# Changing an antibody Fv against RimM

The target was ribosome maturation factor RimM from *Candidatus* Hepatoplasma crinochetorum.

Target sequence: MMQKQLVKKQNSLIWLGTIVNTHGLKGELRILSNSDDLNKSFKKGTKIFLEKNNVPLIVKNYRLHKNFVLIFFENIDTFEEALKLKNKKIYKEANLNIDEEFYLKDLINATVINDDQKSIGIVIDLLHQIAYESIIVKLFLNEKIINIPLVDEFFVDFDSKKHLVYVKVSEEFINESINE

Starting Fv, with heavy and light chains each numbered sequentially: VH: QVQLTESGPGLVAPSQSLSITCTVSGFSLTDFAVHWVRQPPGKGLEWLVVILVDDNKAYNSALKSRLSISKDNSKSQVFLKMNSLQTDDTAMYYCARFIGDYYWGQGTTLTVSS VL: DIELTQSPATLSVTPGDSVSLSCRASQSVSFDLHWYQQKSHESPRLLIKYKYIRASGIPSRFSGSGSGTDFTLSINSVETEDFGMYFCQQEADDPRTFGGGTKLEIK

The predicted pose of the binder on its target:
Amino acid sequence: MMQKQLVKKQNSLIWLGTIVNTHGLKGELRILSNSDDLNKSFKKGTKIFLEKNNVPLIVKNYRLHKNFVLIFFENIDTFEEALKLKNKKIYKEANLNIDEEFYLKDLINATVINDDQKSIGIVIDLLHQIAYESIIVKLFLNEKIINIPLVDEFFVDFDSKKHLVYVKVSEEFINESINE
Amino acid sequence: QVQLTESGPGLVAPSQSLSITCTVSGFSLTDFAVHWVRQPPGKGLEWLVVILVDDNKAYNSALKSRLSISKDNSKSQVFLKMNSLQTDDTAMYYCARFIGDYYWGQGTTLTVSS
Amino acid sequence: DIELTQSPATLSVTPGDSVSLSCRASQSVSFDLHWYQQKSHESPRLLIKYKYIRASGIPSRFSGSGSGTDFTLSINSVETEDFGMYFCQQEADDPRTFGGGTKLEIK
């Protein structure tokens, strides 16, 4: 009998793309984005973080141009201010002010995506531990089994529509988990 | 559409070597390991070997001295070789992928006979 | 090597019957036990992975249970298309091994 357990998502940072250049003289920036929903990611007021920095930039407005997002941030009003942001990676908070819930059983068969956007394995089961829950993952690289705790250190997000679990684990963590 | 397809010689004399090829489509050998499994007529399944994404290999220890495996990622092909064939090596030989959804090839028959 | 012993070797039933097939491991395989169906002249078809998870497209009349060393495949209300061979497989240790099979045949 599958245990019914709801999990509230916590705030984490998800990579959105890269500021590739300035645009014009008034602080507009050119972004190459990997987002599936540009309006949700870049609408006015959205908090955008630089290179996992905790001080956000606030979106003033955006527009689309060919393959790019052209964006203004609050308090970035000149070419010189915009130029300081060139080549920086940008991030958004996971769960952007939306309370989303999922059942732990829905994680089974999901593809596990690491914070470098690489697929590392498939969730094959859940492990119920005293203090926390873990996913059991079969790795693509070597078909070994690891456990990843569903805690803030390692868990990022679950996309139920794409059936993807986002995690943040180091190569050292993976190797130590195999040897356990 | 994930597919694995085996091809081999069909008939081989005792003491000679087997060489069979698994051609894959719908996925990359840089992303998934490939296994070989055989089944003698009317008998059960015997796992032979795996070649992993990083080219590391694991063998059934009973057969390790006679087996070798390699792959060519750019051709989407995995190659199995077996030396010193005997009549009890007669079997259907399958290649397979055992992660996510499991996929088996249709198999190729090897008969070892004089 | 981990040995998997399947019983019975043959099971004769009438369509509509419910059946249970047994697989016993020589040592614990934890949850790494899978079930396959194989019809004559076909490749194996995965039914159940990791003890009890149905593979894609497998009808709900198939279910798995057990733990550690003793595992069961259950077929509720056998249909005519279910006759054939059934194998268990472990992936807990190398070499990965298969059971000898159970033949499900019409009575």

All structures and binding outcomes here were computed predictions, and none was checked by experiment.

## Heavy CDR1 and CDR2, and light CDR3

The first variant changed heavy phenylalanine 32 to isoleucine, leucine 52 to arginine and valine 53 to alanine. According to the structural model, this decreased binding relative to the start. Heavy Ile32 and Ala53 still met target Phe140 and Leu141, and heavy Arg52 added a salt bridge to target Glu143, which evidently was not enough.

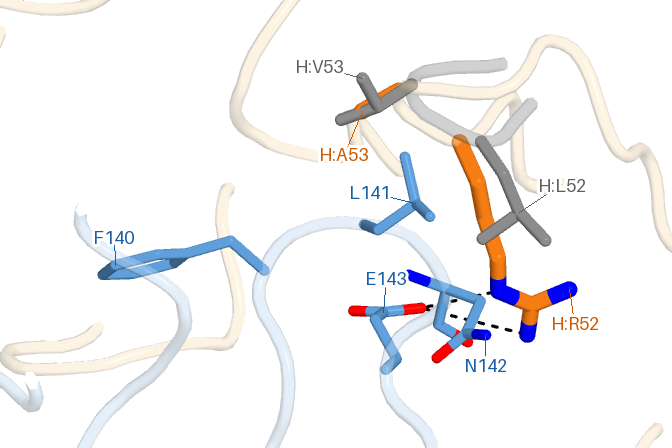
Heavy leucine 52 to arginine and valine 53 to alanine, with old side chains gray, new ones orange and target Phe140 through Glu143 blue. Dashes in these pictures mark polar contacts in a single prediction; only those that persist from model to model count as bonds in the text.

The next change was light aspartate 93 to serine. Relative to the running best, still the starting design, it seemed to leave predicted complex formation unaffected and was not kept. Neither side chain made lasting contact with the target.

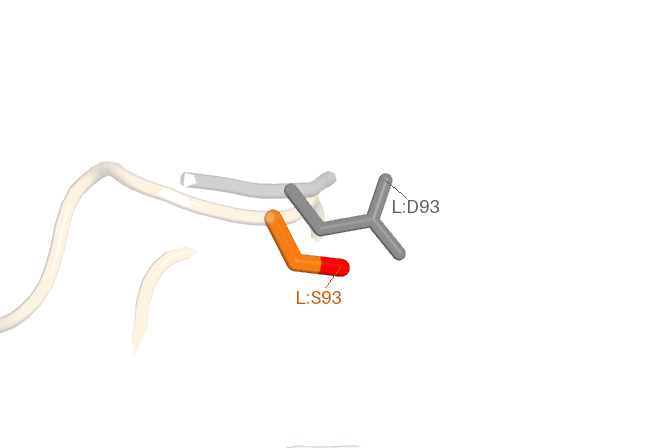
Light aspartate 93 to serine, with no target residue near enough to draw.

I'd call heavy valine 53 to glycine a predicted winner for binding, and it became the running best. Side-chain packing against target Leu141 gave way to a hydrogen bond between the two backbones, perhaps because glycine let the loop approach more closely. Target Lys138 lost hydrogen bonds to heavy Phe98 and Tyr102 but gained a salt bridge with light Asp32 and packing from light Tyr50. Light Phe31 also reached target Ile145.

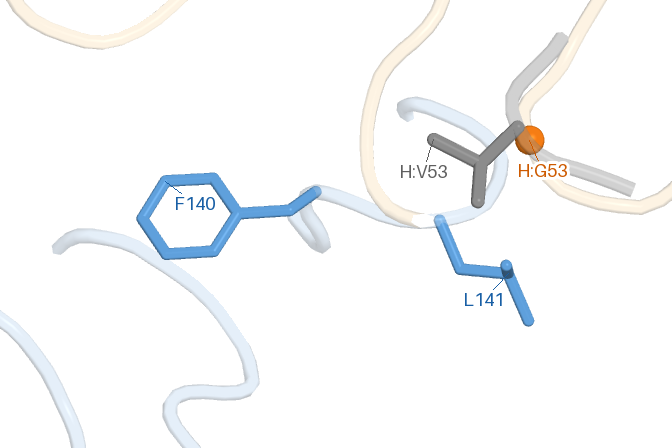
Heavy valine 53 to glycine beside target Phe140 and Leu141.

## The loops around target Phe140 through Glu143

Carrying heavy alanine 33 to arginine, leucine 52 to proline and aspartate 54 to threonine, plus light phenylalanine 31 to methionine, the binder was greatly impaired in predicted binding. The old heavy residues had touched target Glu143, Asn142 and Leu141, while light Phe31 had covered target Ile124, Ile136 and Ile145. The variant could not be placed reliably, so no single cause emerged.

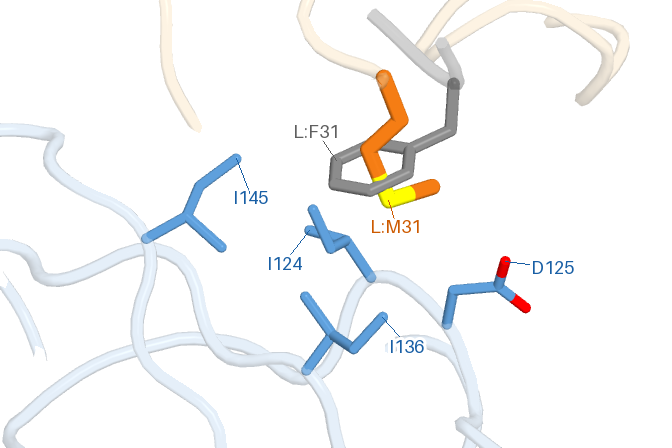
Light phenylalanine 31 to methionine near target Ile124, Ile136 and Ile145.

Another variant changed heavy threonine 30 to serine, aspartate 31 to leucine, phenylalanine 32 to aspartate and alanine 33 to leucine. In the model, this sharply decreased binding and left the complex's arrangement uncertain. Putting a charge where heavy Phe32 had met target Phe140 may have hurt, but that change was not isolated.

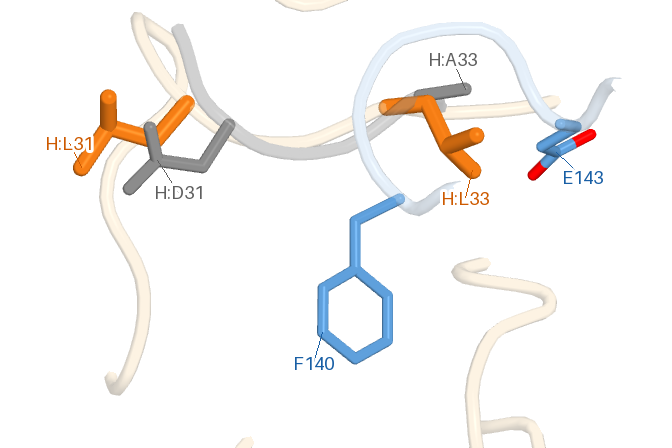
Heavy aspartate 31 to leucine and alanine 33 to leucine, overlaid on the earlier pose near target Phe140 and Glu143.

Relative to the running best, heavy leucine 52 to isoleucine seemed to strongly disfavor predicted complex formation. Both isomers rested against target Asn142, but heavy Asp54 lost its contact with target Leu141. Isoleucine branches closer to the backbone, which may have disturbed the loop despite its similar size and hydrophobicity.

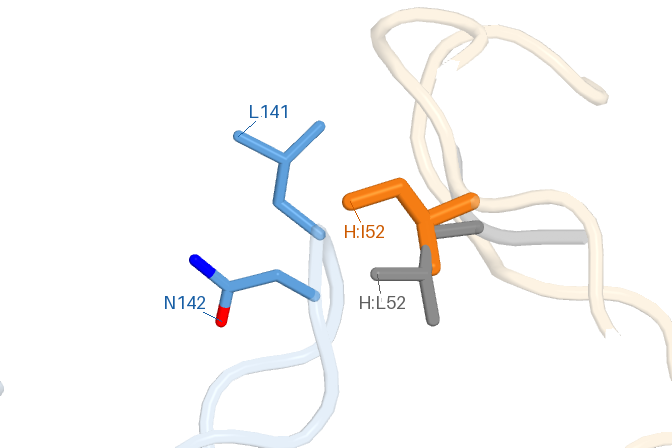
Heavy leucine 52 to isoleucine beside target Leu141 and Asn142.

## Both chains around target Lys138 and Asp125

Next came heavy phenylalanine 98 to methionine with light aspartate 32 to tyrosine, tyrosine 52 to arginine and glutamate 91 to threonine. I'd call the set a big loser for predicted binding. Light Tyr32 reached target Ile145, and light Arg52 replaced a hydrogen bond to target Asp125 with a salt bridge. However, target Lys138 lost its salt bridges to light Asp32 and Glu91, plausibly leaving its charge poorly compensated.

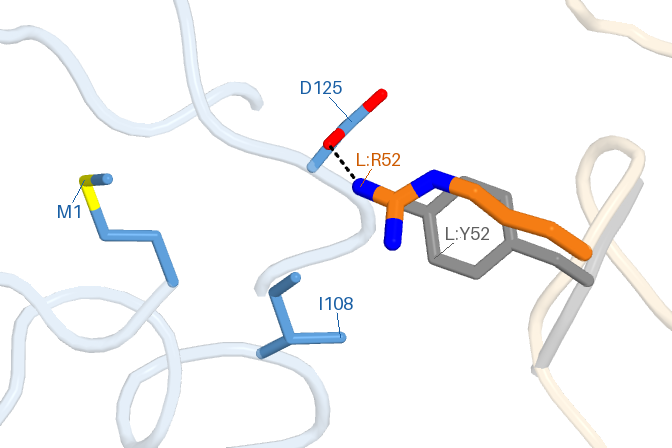
Light tyrosine 52 to arginine near target Ile108 and Asp125.

With heavy leucine 52 to glutamate, glycine 53 to aspartate and aspartate 54 to asparagine, plus light tyrosine 50 to arginine, the binder was severely impaired in modelled binding. No dependable complex emerged. The changes may have upset both the backbone bond to target Leu141 and the light chain's packing against target Ile124 and Lys138.

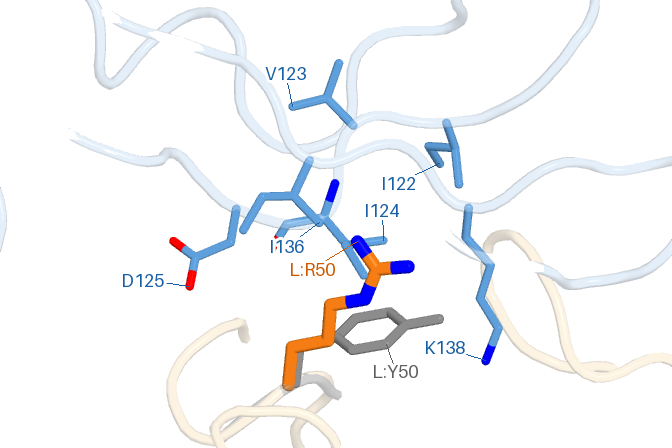
Light tyrosine 50 to arginine, overlaid on the earlier pose near target Ile124, Asp125 and Lys138.

The following variant combined heavy threonine 30 to glycine, alanine 33 to tyrosine and isoleucine 99 to glycine with light tyrosine 52 to phenylalanine. According to the model, binding decreased greatly. The variant lacked the heavy side chain that had touched target Ile122, Lys138 and Phe140, and the light tyrosine that had hydrogen-bonded to target Asp125. Its placement was too uncertain to reveal new contacts.

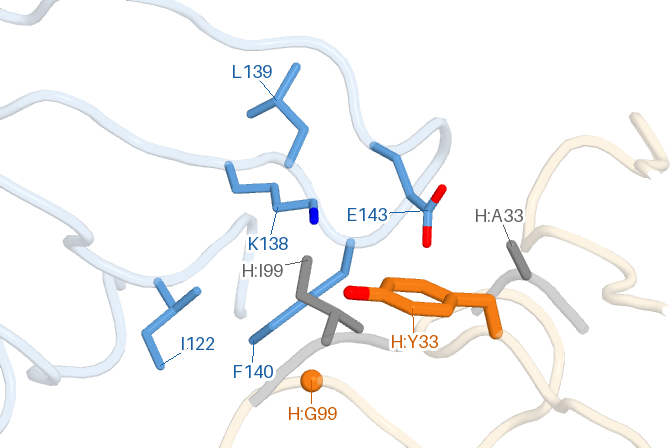
Heavy isoleucine 99 to glycine and alanine 33 to tyrosine near target Lys138, Phe140 and Glu143.

Heavy leucine 52 to tyrosine, phenylalanine 98 to leucine and isoleucine 99 to valine together seemed to favor predicted complex formation, giving a new running best. Heavy Tyr52 reached target Glu143 as well as Asn142, heavy Val99 traded target Ile122 for Glu143, and heavy Leu98 stayed peripheral. This extra packing may have outweighed target Lys138 losing its contacts with light Asp32 and Tyr50.

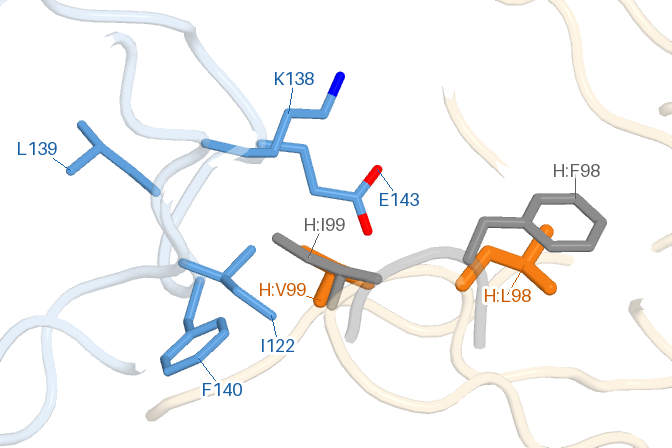
Heavy isoleucine 99 to valine and phenylalanine 98 to leucine near target Lys138, Phe140 and Glu143.

## Target Leu141 and the isoleucine patch

Heavy aspartate 31 to leucine, glycine 53 to valine and aspartate 54 to leucine came with light tyrosine 52 to phenylalanine. I'd call this a predicted loser for binding, by a wide margin. In the running best, heavy Asp31 and Gly53 both made backbone hydrogen bonds with target Leu141. Restoring valine may have spoiled that approach, although the model offered no trustworthy arrangement to inspect.

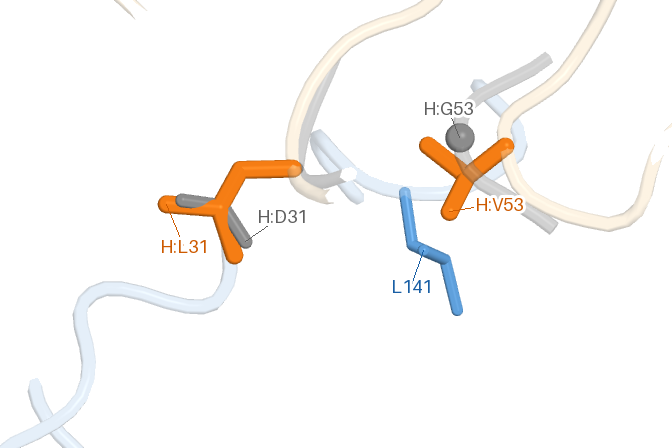
Heavy aspartate 31 to leucine and glycine 53 to valine, overlaid on the earlier pose beside target Leu141.

Carrying heavy alanine 33 to glycine with light aspartate 32 to phenylalanine, lysine 51 to arginine and glutamate 91 to aspartate, the binder improved in predicted binding and became the running best. Light Phe32 settled against target Ile145, which aspartate had only grazed. The shorter light Asp91 kept the salt bridge to target Lys138 without sitting close to the like-charged target Glu143. Either could have helped. Heavy Gly33 and light Arg51 made only marginal contact, heavy Asp31 lost its backbone bond, and light Arg96 came near the positive target Lys138.

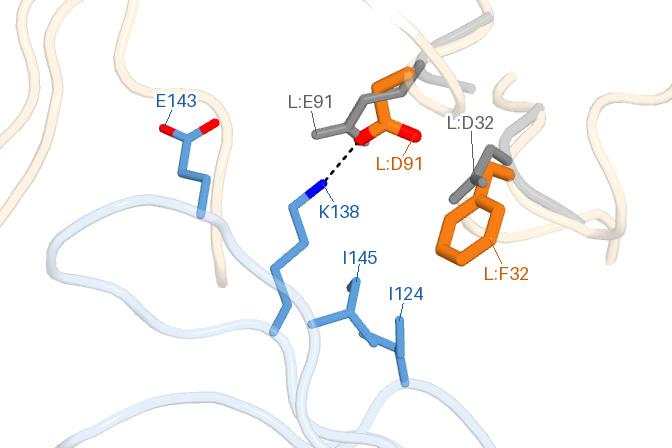
Light glutamate 91 to aspartate and aspartate 32 to phenylalanine near target Lys138, Glu143 and Ile145.

According to the model, heavy glycine 53 to leucine with light phenylalanine 31 to leucine and aspartate 91 to glutamate greatly decreased binding. Heavy Leu53 lay against target Phe140 and Leu141 but lacked the backbone bond. Light Leu31 only brushed target Ile124, Asp125 and Ile136, where the ring had packed. These losses probably outweighed new hydrogen bonds to target Lys138, whose salt bridge survived.

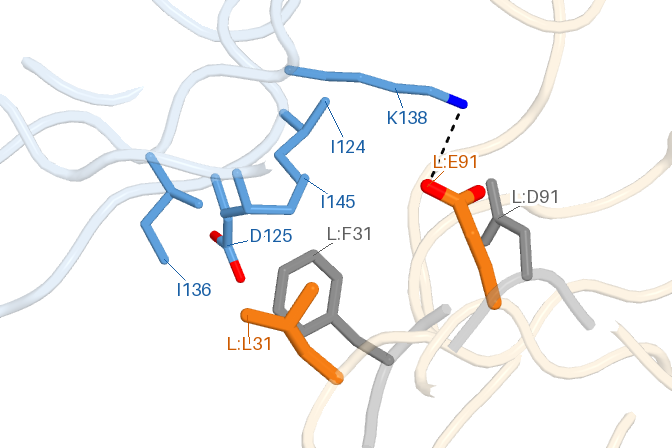
Light phenylalanine 31 to leucine and aspartate 91 to glutamate near target Ile124, Ile136 and Lys138.

## Light CDR2 and heavy CDR3

Relative to the running best, light tyrosine 50 to lysine seemed to strongly disfavor modelled complex formation. The lysine still touched target Ile124, adding a hydrogen bond to its backbone and a salt bridge to target Asp125. Yet light Phe31 lost target Ile124 and Ile136, and light Lys49 lost its hydrogen bond to target Asn109. New polar contacts, including some from heavy Asp31, apparently could not repay that disruption.

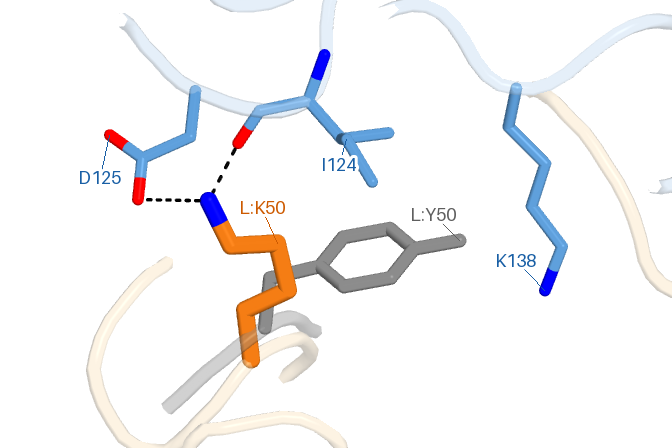
Light tyrosine 50 to lysine near target Ile124, Asp125 and Lys138.

I'd call heavy leucine 98 to glycine a loser for predicted binding. Both residues merely skimmed target Glu143, so the contacts did not explain the decline.

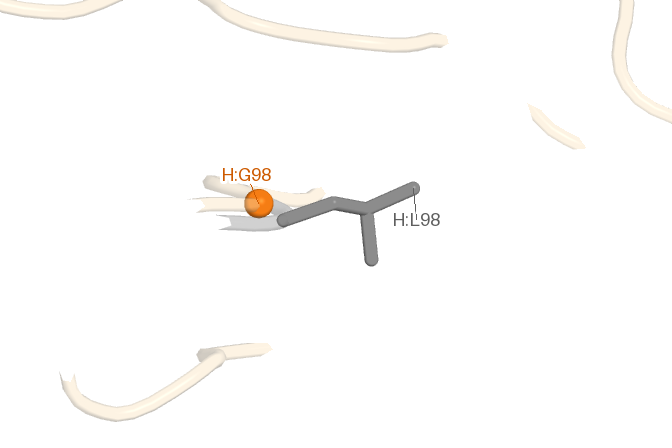
Heavy leucine 98 to glycine, with no target residue close enough to show.

Carrying heavy phenylalanine 32 to tyrosine and tyrosine 52 to methionine, plus light tyrosine 50 to histidine and tyrosine 52 to methionine, the binder was essentially unchanged in predicted binding, and the running best stood. The heavy replacements preserved packing against target Phe140, Asn142 and Glu143, as light His50 did against target Ile124. Light Met52 gave up only glancing contacts.

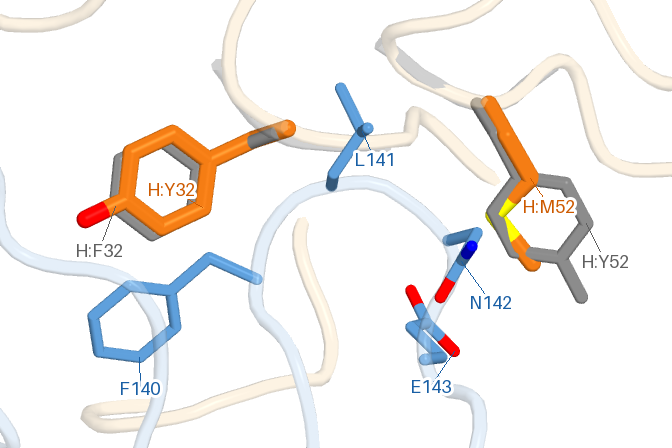
Heavy tyrosine 52 to methionine and phenylalanine 32 to tyrosine beside target Phe140 through Glu143.

Heavy leucine 98 to tyrosine and valine 99 to serine were combined with light phenylalanine 31 to histidine and tyrosine 50 to tryptophan. In the structural model, binding decreased. Heavy Tyr98 gained packing against target Lys138 and Glu143 while heavy Ser99 lost it, and light Trp50 spread onto target Asn109 and Ile122. The more polar light His31 no longer covered target Ile124 and Ile136, a plausible cost.

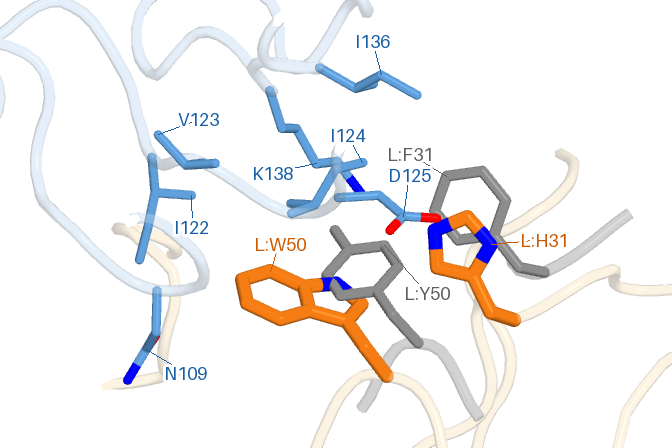
Light tyrosine 50 to tryptophan and phenylalanine 31 to histidine near target Asn109, Ile122, Ile124 and Ile136.

## The whole interface

The best design came from the twelfth variant, and its confidently modelled interface was predicted to be far better than the start's. It had acquired heavy Gly33, Tyr52, Gly53, Leu98 and Val99, and light Phe32, Arg51 and Asp91.

Final sequences: VH: QVQLTESGPGLVAPSQSLSITCTVSGFSLTDFGVHWVRQPPGKGLEWLVVIYGDDNKAYNSALKSRLSISKDNSKSQVFLKMNSLQTDDTAMYYCARLVGDYYWGQGTTLTVSS VL: DIELTQSPATLSVTPGDSVSLSCRASQSVSFFLHWYQQKSHESPRLLIKYRYIRASGIPSRFSGSGSGTDFTLSINSVETEDFGMYFCQQDADDPRTFGGGTKLEIK

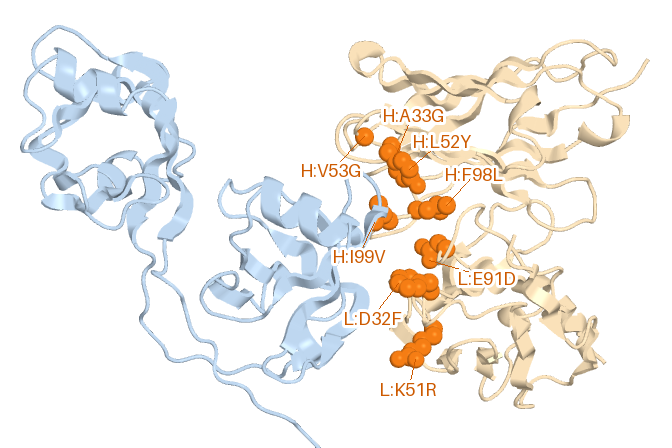
The final complex, with the target pale blue, the binder pale orange and side chains differing from the start as orange spheres.

On the heavy chain, the predictions favored a close fit to target Phe140 through Glu143. Glycine at heavy 53, bonded to the target Leu141 backbone, was the only improvement isolated by a single change. Around it, the better designs had an aromatic ring at heavy 32, a small residue at 33, tyrosine or methionine at 52 and a branched hydrophobic side chain at 99. Heavy His35 and light Arg96, never varied, supplied polar partners for target Glu143.

On the light chain, the predictions favored phenylalanines at 31 and 32 and a ring at 50 over target Ile124, Ile136 and Ile145, with an acid at light 91 for target Lys138. Most of these preferences were inferred from combined changes.

The predictions argued against isoleucine at heavy 52, glycine at heavy 98 and lysine at light 50, each tested alone. More broadly, they disfavored gaining a salt bridge at the expense of established aromatic packing or the acidic partner of target Lys138.